A nanobody against lipoprotein signal peptidase

How does a protein hold on to a surface that mixes exposed hydrocarbon with negative charge? Nonpolar side chains favor burial, while carboxylates resist losing their water unless another polar partner takes its place. That is the problem at this site, on a target annotated as lipoprotein signal peptidase from Gammaproteobacteria. Nothing here has been tested at the bench: the structures and the effects on binding all come from computation.

The target sequence is: MCISPKVHNDEVEAVVKLWIDKVIIGLNFCPFAKKEIQRNTVRYAIYASTHVNDALSQFIEELAILDQQQDIQTTLLVFSNGFSDFEEYLDMLGLANSLMEQGGYGGIYQVASFHPDYCFDGEAQNDPANYTNRSPYPILHILRESSIEDALKRYPEPESIPKNNIAKARKLGSSFLKALLK

The starting nanobody is: QVQLVESGGGLVQAGGSLRLSCAVSGRRFNVNDFGWFRQAPGKEREFVATIGSSGSYTLYADSVKGRFTISRDTAKNMVFLQMNSLKIEDTALYYCAVAENGPFLIRRYVYAYSYWGQGTQVTVSS

This is the structural model for those sequences.
Amino acid sequence: MCISPKVHNDEVEAVVKLWIDKVIIGLNFCPFAKKEIQRNTVRYAIYASTHVNDALSQFIEELAILDQQQDIQTTLLVFSNGFSDFEEYLDMLGLANSLMEQGGYGGIYQVASFHPDYCFDGEAQNDPANYTNRSPYPILHILRESSIEDALKRYPEPESIPKNNIAKARKLGSSFLKALLK
Amino acid sequence: QVQLVESGGGLVQAGGSLRLSCAVSGRRFNVNDFGWFRQAPGKEREFVATIGSSGSYTLYADSVKGRFTISRDTAKNMVFLQMNSLKIEDTALYYCAVAENGPFLIRRYVYAYSYWGQGTQVTVSS
Repeated sequence: MCISPKVHNDEVEAVVKLWIDKVIIGLNFCPFAKKEIQRNTVRYAIYASTHVNDALSQFIEELAILDQQQDIQTTLLVFSNGFSDFEEYLDMLGLANSLMEQGGYGGIYQVASFHPDYCFDGEAQNDPANYTNRSPYPILHILRESSIEDALKRYPEPESIPKNNIAKARKLGSSFLKALLK
Repeated sequence: QVQLVESGGGLVQAGGSLRLSCAVSGRRFNVNDFGWFRQAPGKEREFVATIGSSGSYTLYADSVKGRFTISRDTAKNMVFLQMNSLKIEDTALYYCAVAENGPFLIRRYVYAYSYWGQGTQVTVSS
């Protein structure tokens, strides 16, 4: 028996918010995230379709929403039912990036990738470092480049963030990090 | 298994031109931005240019804008840097790099790039 779309989306959003609280903020994987959450400037767009063309249409619509609504700092486009295969997700991401660039949004927005099976190029699937980008659902995280620039001005060593995250994830280990996602 | 191999460097007189090539092998590159960086002796690695995954978006450091052109051939997995009107201060080891998709990646900064080539030397003489 299927849960209604509205109730399902609320549950998906709650799972994503818990992940942000426990992992992204709780482990300080993104030093800037707490402020944006406190300001209520994050848009959560939950999308159930499994079809690439529909996903790309929604992605373009989300870019337009960011253009129109200055009070939204960033958007998490969450795929609640689709793109569970990491290679399929990467194909969709590549097409989304191409549409963004061809649409004149290059340099204005960028997309950060989060996926349940995220794996950094050249790393082992079981490397704890992968958990810096593993999320409960496939996500296209749409950021304003101007917002990233401003945040990085206030962070004295921005180049250390990925290195520190990797080291922390490896120290904590995969079993611990996996348990936080449950 | 991602490999980046730069070529096309050499000795050139000021005002001359060089074309750098970067052969890229390994996994999928249709989602990845690429960049050129350079490192002069005693200096930090600095941004030169970046190109988007589709090839339609480019960004240049102010010091090279109008003189350098980045391009890519996705079918051949190649990235290029056409360098015109070369100056002595352009002398450096030039690196090709591929960006990873992750949070807070700004393509002008070294931290945004996950794989690097060995570099090709460009030397500009007076």

Residues are numbered sequentially along each chain, without an antibody numbering scheme. At the outset, the binder's CDR1 touches target Leu90 and Asp121, and its CDR2 touches target Glu101. CDR3 supplies most of the contact, reaching both nonpolar and acidic residues. Each variant is built on the running best and compared with it, beginning with this design.

1. We begin with Y57A + R107K + Y115V. Binder Tyr57 in CDR2 rests against target Glu101. In CDR3, Arg107 grazes target Gln110, and Tyr115 has no steady partner. Predicted affinity is lower. The variant has no reliable pose, so its new contacts cannot be read. Alanine removes the ring that lay on Glu101, a plausible cost, though either other replacement could contribute.

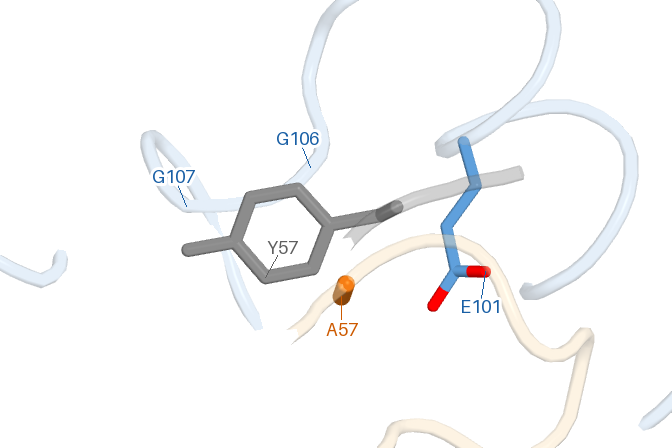
Y57A is shown with target Glu101, Gly106 and Gly107, with the old side chain gray, the new one orange and target residues blue, as in all the close-ups. These views use one predicted model apiece and draw its polar contacts as dashes; some don't hold up in repeat predictions, and the text doesn't count them.

2. Next comes G52Y + S53H + L105I. Binder Gly52 and Ser53 in CDR2 make no lasting contact, while the backbone of Leu105 in CDR3 hydrogen-bonds to target Gln110. This variant is predicted to bind worse, and its placement is uncertain. Two added rings may crowd CDR2, or isoleucine, which branches close to the main chain, may disturb the backbone bond.

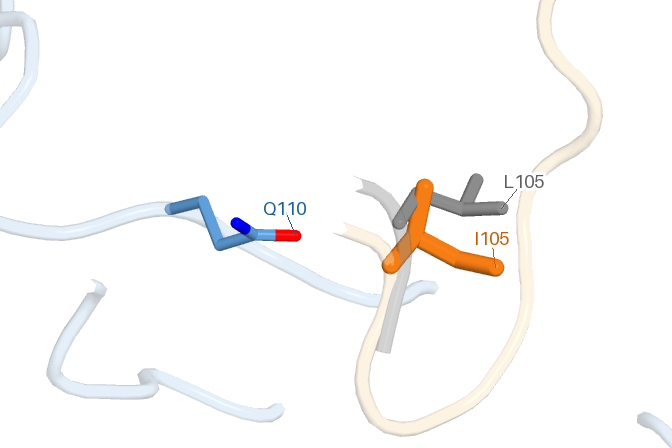
L105I is shown with target Gln110.

3. In Y57S + Y115F, binder Tyr57 gives up the ring that lies on target Glu101, and Tyr115, which has no regular contact, loses its hydroxyl. Predicted binding is reduced, with no dependable pose. Since the replacement at 115 is conservative, suspicion falls on 57, but neither is tested alone.

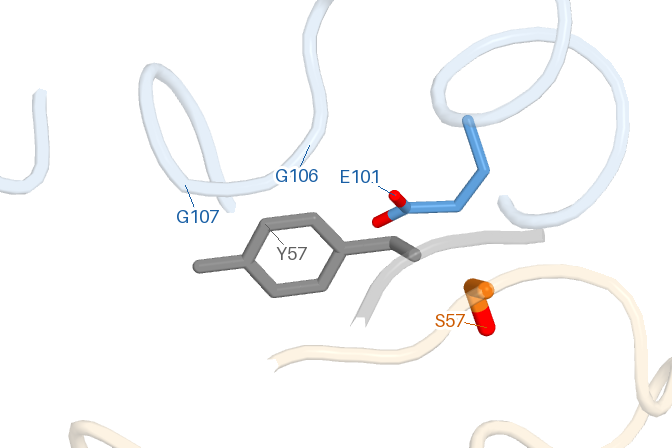
Y57S is shown with target Glu101, Gly106 and Gly107.

4. Consider G55D + Y57R + L105I. Binder Gly55 has no steady partner, Tyr57 leans on target Glu101, and Leu105 bonds through its backbone to target Gln110. The combination is expected to reduce affinity. No convincing pose emerges. Arginine could in principle pair with Glu101, but the aspartate brings a like charge into the same loop and removes glycine's backbone freedom.

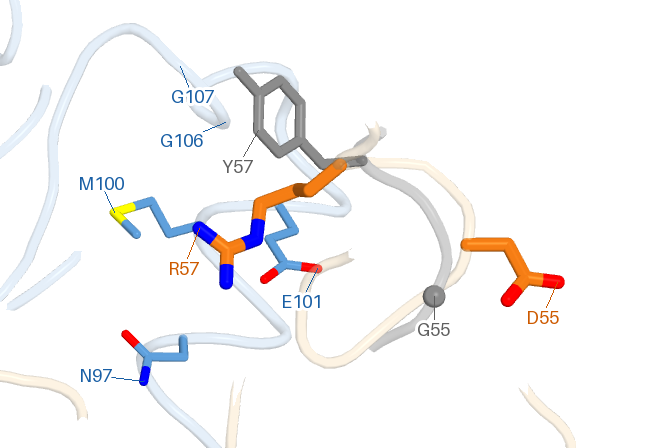
Y57R and G55D are overlaid on the earlier design's pose, near target Asn97, Met100, Glu101, Gly106 and Gly107.

5. Now take S53L + R107K + R108N. Binder Ser53 makes no consistent contact, Arg107 brushes target Gln110, and Arg108 forms a salt bridge with target Glu149. Predicted affinity is much lower, and the complex is poorly defined. Asparagine is short and neutral and cannot keep that ion pair, which is the likeliest explanation among the three replacements.

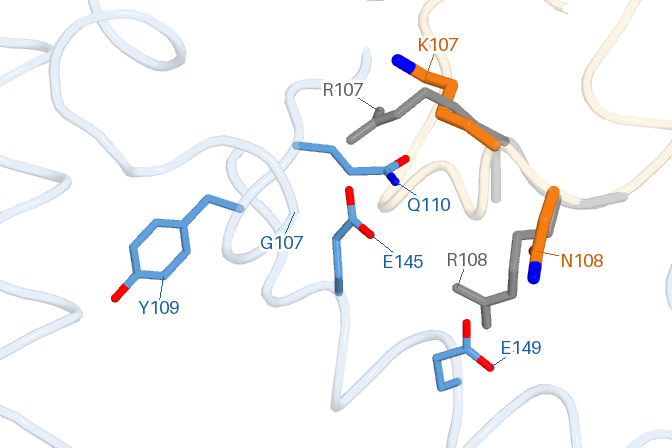
R108N and R107K are overlaid on the earlier design's pose, near target Gly107, Tyr109, Gln110, Glu145 and Glu149.

6. S54D + S56I alters two serines in the binder's CDR2. Ser54 has no stable contact, and Ser56 only just reaches target Glu101. The pair is predicted to bind worse, without a trustworthy pose. Aspartate may be repelled by Glu101, and isoleucine offers that carboxylate no hydroxyl to bond with.

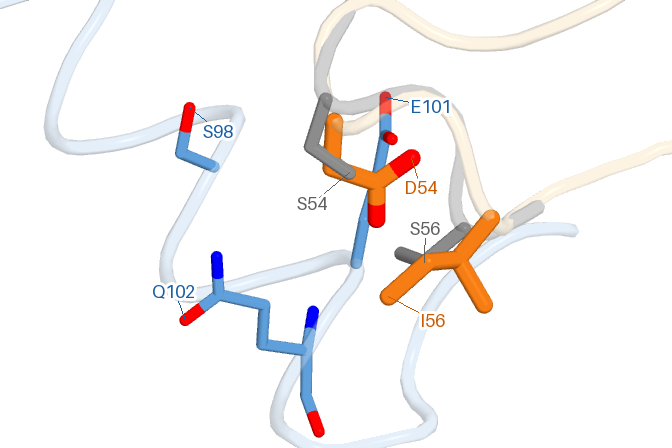
S56I and S54D are overlaid on the earlier design's pose, near target Ser98, Glu101 and Gln102.

7. With G52L + F104Q + R107M, we reach the binder's main nonpolar contact: Phe104 in CDR3 sits against target Cys30, Phe32, Leu143 and Ile148. Binder Gly52 has no steady partner, and Arg107 skims target Gln110. Predicted binding is reduced, and the pose is unresolved. A polar amide is probably a poor substitute for a phenyl ring in such greasy surroundings, although the other replacements may share the cost.

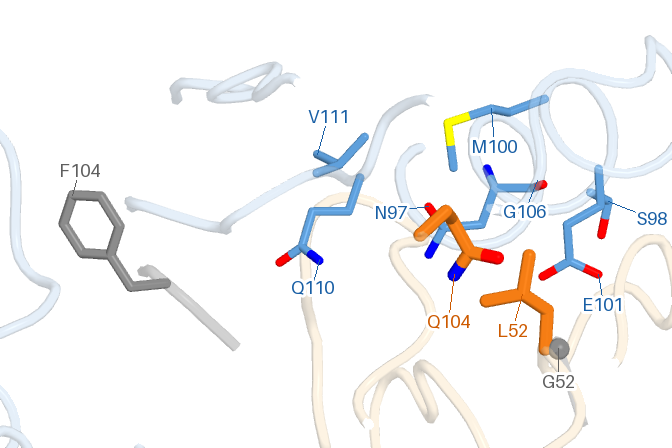
F104Q and G52L are overlaid on the earlier design's pose, near target Asn97, Ser98, Met100, Glu101, Gly106, Gln110 and Val111.

8. S53P + A99R changes binder Ser53 in CDR2 and Ala99 at the base of CDR3, neither of which touches the target steadily. This is expected to enhance affinity greatly, and both replacements enter the running best. Pro53 now lightly touches target Asn97 and Glu101, and Arg99 just reaches target Gln110. Such faint contacts do not explain so large a gain. Proline may stiffen CDR2, and added positive charge may suit the acidic surface.

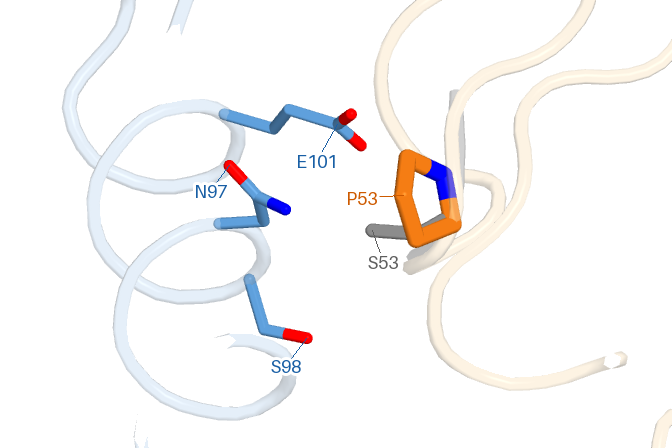
S53P is shown with target Asn97, Ser98 and Glu101.

9. We turn to D33R + S54R + Y111L. Binder Asp33 in CDR1 lies near the like charge of target Glu101. Ser54 now rests on target Ser98 and bonds to Glu101 through both backbone and side chain, while Tyr111 in CDR3 covers target Pro158 and Glu159. The variant is predicted to bind far worse and has no reliable pose. The charges look complementary, but two long arginines may not fit where short side chains sat.

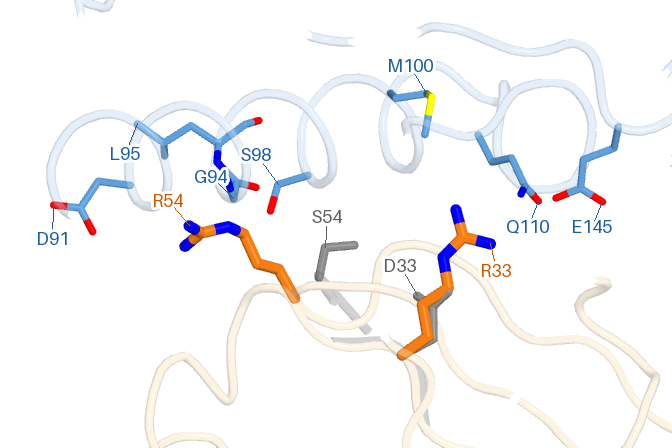
S54R and D33R are overlaid on the earlier design's pose, near target Asp91, Gly94, Leu95, Ser98, Met100, Gln110 and Glu145.

10. P103G + Y111F lies wholly in CDR3, where binder Pro103 contacts target Ala112, and Tyr111 lies on target Pro158 and Glu159. Predicted affinity is higher, and both are carried forward. Phe111 keeps the same partners, suggesting that the hydroxyl is dispensable, while Gly103 grazes target Gln110, Ala112 and Leu143. Binder Glu100 gains packing on target Phe120 and Asp121, plus a hydrogen bond to the Asp121 backbone. Perhaps glycine lets the loop settle differently.

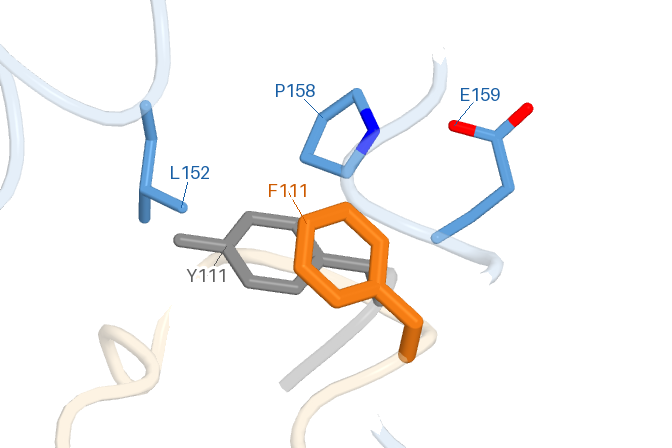
Y111F is shown with target Leu152, Pro158 and Glu159.

11. G102S + I106L + F111G stays in that loop. The backbone of binder Gly102 bonds to target Asn133, Ile106 contacts target Ile148, Glu149 and Leu152, and Phe111 covers target Pro158 and Glu159. Predicted binding is improved, so all three join the running best. Ser102 keeps the backbone bond and adds packing on target Phe120, and Leu106 lies along target Glu145, Ile148 and Glu149. The backbones of binder Gly111 and Val110 now bond to Glu159, while binder Tyr109 takes over the packing on Pro158 and Glu159. This rearrangement seems to outweigh the losses: binder Glu100's packing, and a salt bridge from binder Arg107 to target Glu101.

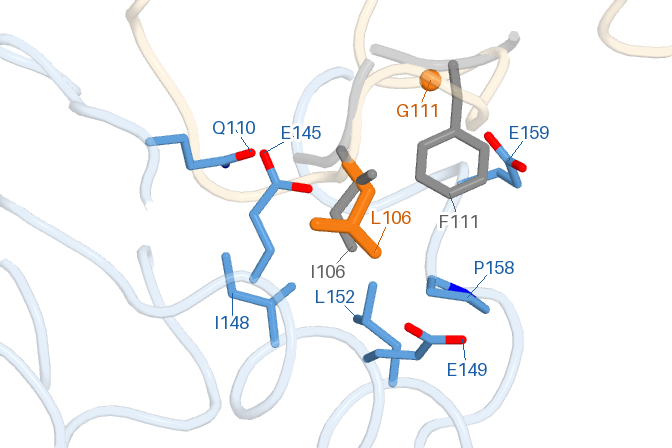
I106L and F111G are shown with target Gln110, Glu145, Ile148, Glu149, Leu152, Pro158 and Glu159.

12. In G55P + R99P + Y109I, binder Gly55 is in slight contact with target Glu101, Arg99 hydrogen-bonds to target Gln110, and Tyr109 spans target Leu152, Pro158 and Glu159. Predicted affinity is far lower, with no clear pose. Proline restricts the backbone and removes its NH, so two new prolines may distort the loops. The smaller side chain at 109 cannot be judged separately.

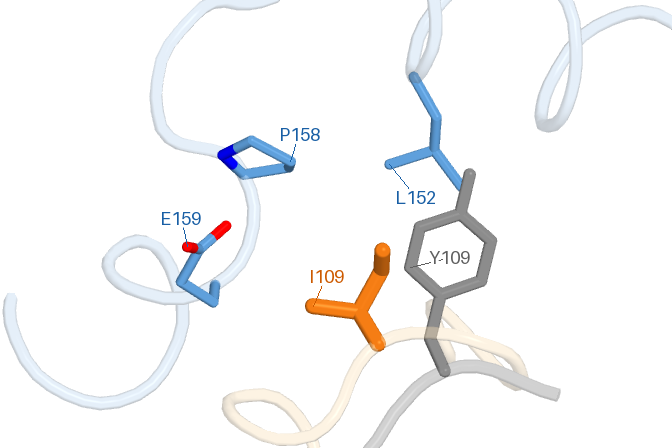
Y109I is shown with target Leu152, Pro158 and Glu159.

13. N32R + Y109S pairs binder Asn32 in CDR1, which has no steady contact, with Tyr109, lying over target Leu152, Pro158 and Glu159. Predicted binding is essentially unchanged, and the running best stays. Arg32 forms a salt bridge with target Asp121, and Ser109 hydrogen-bonds to Glu159. The binder's N-terminus reaches target Asp121 and Gly122, and binder Arg28 leaves Asp121 to pair with target Glu87. Binder Arg99 and Phe104 lose their bonds to target Gln110. Gains and losses apparently cancel.

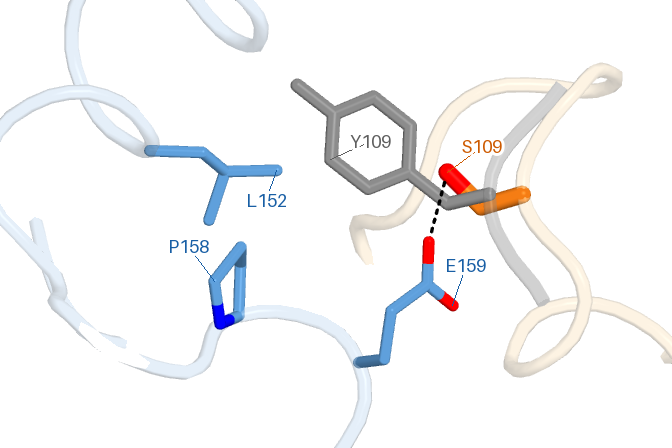
Y109S is shown with target Leu152, Pro158 and Glu159.

14. Next is Y57R + N101E + R107Y. Binder Tyr57 lies on target Glu101, Gly106 and Gly107. In CDR3, Asn101 makes backbone hydrogen bonds with target strand residue Ser113, and Arg107 pairs with target Glu145. The variant is expected to reduce affinity sharply, and its pose is uncertain. Losing an ion pair while pressing a carboxylate against the strand could explain this, as could losing the ring at 57.

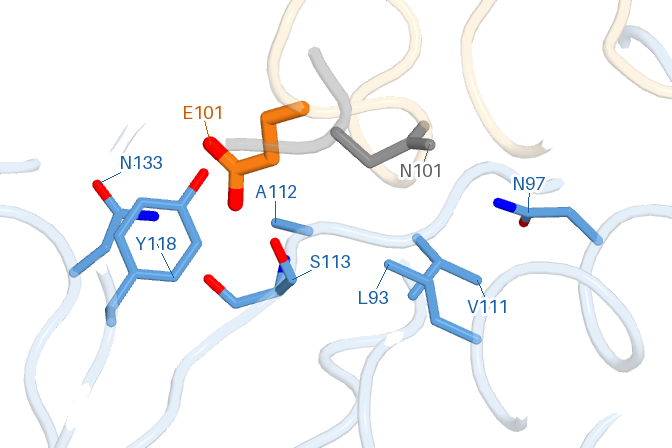
N101E is overlaid on the earlier design's pose, near target Leu93, Asn97, Val111, Ala112, Ser113, Tyr118 and Asn133.

15. N32R + S54I + V110P touches all three loops. Binder Asn32 lacks a steady partner, Ser54 contacts target Ser98 and hydrogen-bonds to target Glu101, and the Val110 backbone bonds to target Glu159. This variant is predicted to bind better and becomes the running best. Ile54 keeps the backbone bond to Glu101 and extends its packing to target Gln102, while Pro110 trades its hydrogen bond for packing on Glu159. Arg32 merely brushes target Asp121, but binder Arg28 moves off Asp121 to form salt bridges with target Glu87 and Asp91. Broader packing and these ion pairs may share the credit.

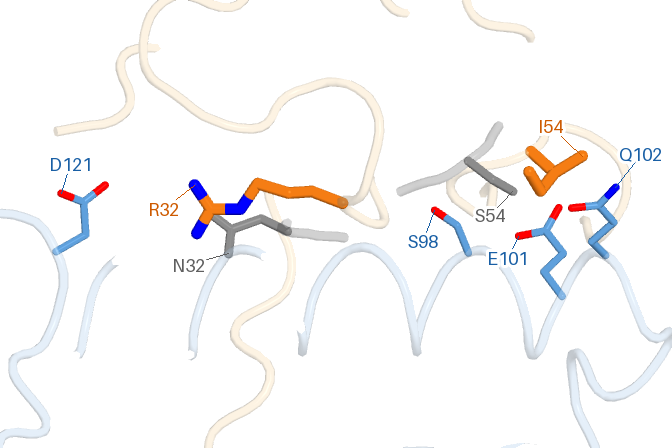
S54I and N32R are shown with target Ser98, Glu101, Gln102 and Asp121.

16. In G52R + R99D, binder Gly52 lightly touches target Glu101, and Arg99 grazes target Asn97, Gln110 and Val111. Predicted binding is greatly reduced. Arg52 does form a salt bridge with Glu101, and binder Arg32 bonds to the Val111 backbone. However, Asp99 finds no steady partner, and binder Arg28 loses its hold on target Glu87 and Leu90. Bulk at 52 or charge reversal at 99 may shift the binder, so a new ion pair need not mean a net gain.

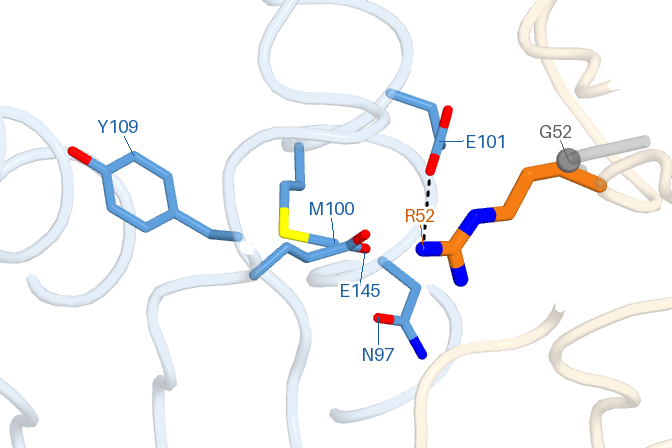
G52R is shown with target Asn97, Met100, Glu101, Tyr109 and Glu145.

The best design overall is variant 15, which differs from the start by N32R + S53P + S54I + A99R + G102S + P103G + I106L + V110P + Y111G. Its interface is confidently modelled, and its predicted affinity is far higher than that of the starting nanobody.

Its sequence is: QVQLVESGGGLVQAGGSLRLSCAVSGRRFNVRDFGWFRQAPGKEREFVATIGPIGSYTLYADSVKGRFTISRDTAKNMVFLQMNSLKIEDTALYYCAVRENSGFLLRRYPGAYSYWGQGTQVTVSS

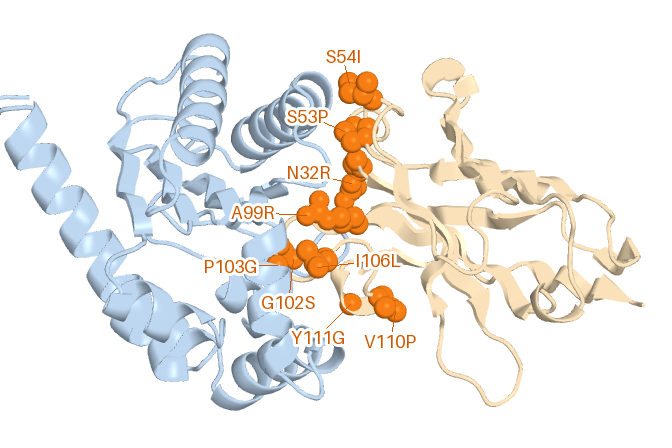
The whole final complex shows the target in pale blue, the binder in pale orange and the side chains that differ from the start as orange spheres.

So what does this target want? Because every variant combines replacements, the lessons for single positions remain inferences. The predictions favor a nonpolar center in CDR3: an aromatic ring at binder 104 against target Cys30, Pro31, Phe32 and Ile161, with leucines at 105 and 106 along target Ile148, Leu152 and Pro162. Around it they favor arginines that reach acids, with binder 107 and 108 meeting target Glu145 and Glu149, and binder 27 and 28 meeting target Glu87 and Asp91.

They also favor backbone hydrogen bonds, from binder Asn101 and Ser102 to target Ser113 and Asn133, from binder Gly111 to target Glu159, and from CDR2 to target Glu101. That loop fares best with glycine at 52 and 55, proline at 53, isoleucine at 54 and tyrosine at 57. Arginine suits binder 99 despite its light contacts, and position 111 can do without a ring when Tyr109 covers target Pro158.

The predictions argue against combinations that add acids to CDR2 or the start of CDR3, put bulk at 52, or remove Tyr57, Phe104 or the CDR3 arginines. Even on this acidic surface, they favor positive charge only where it appears to fit without disturbing the other contacts.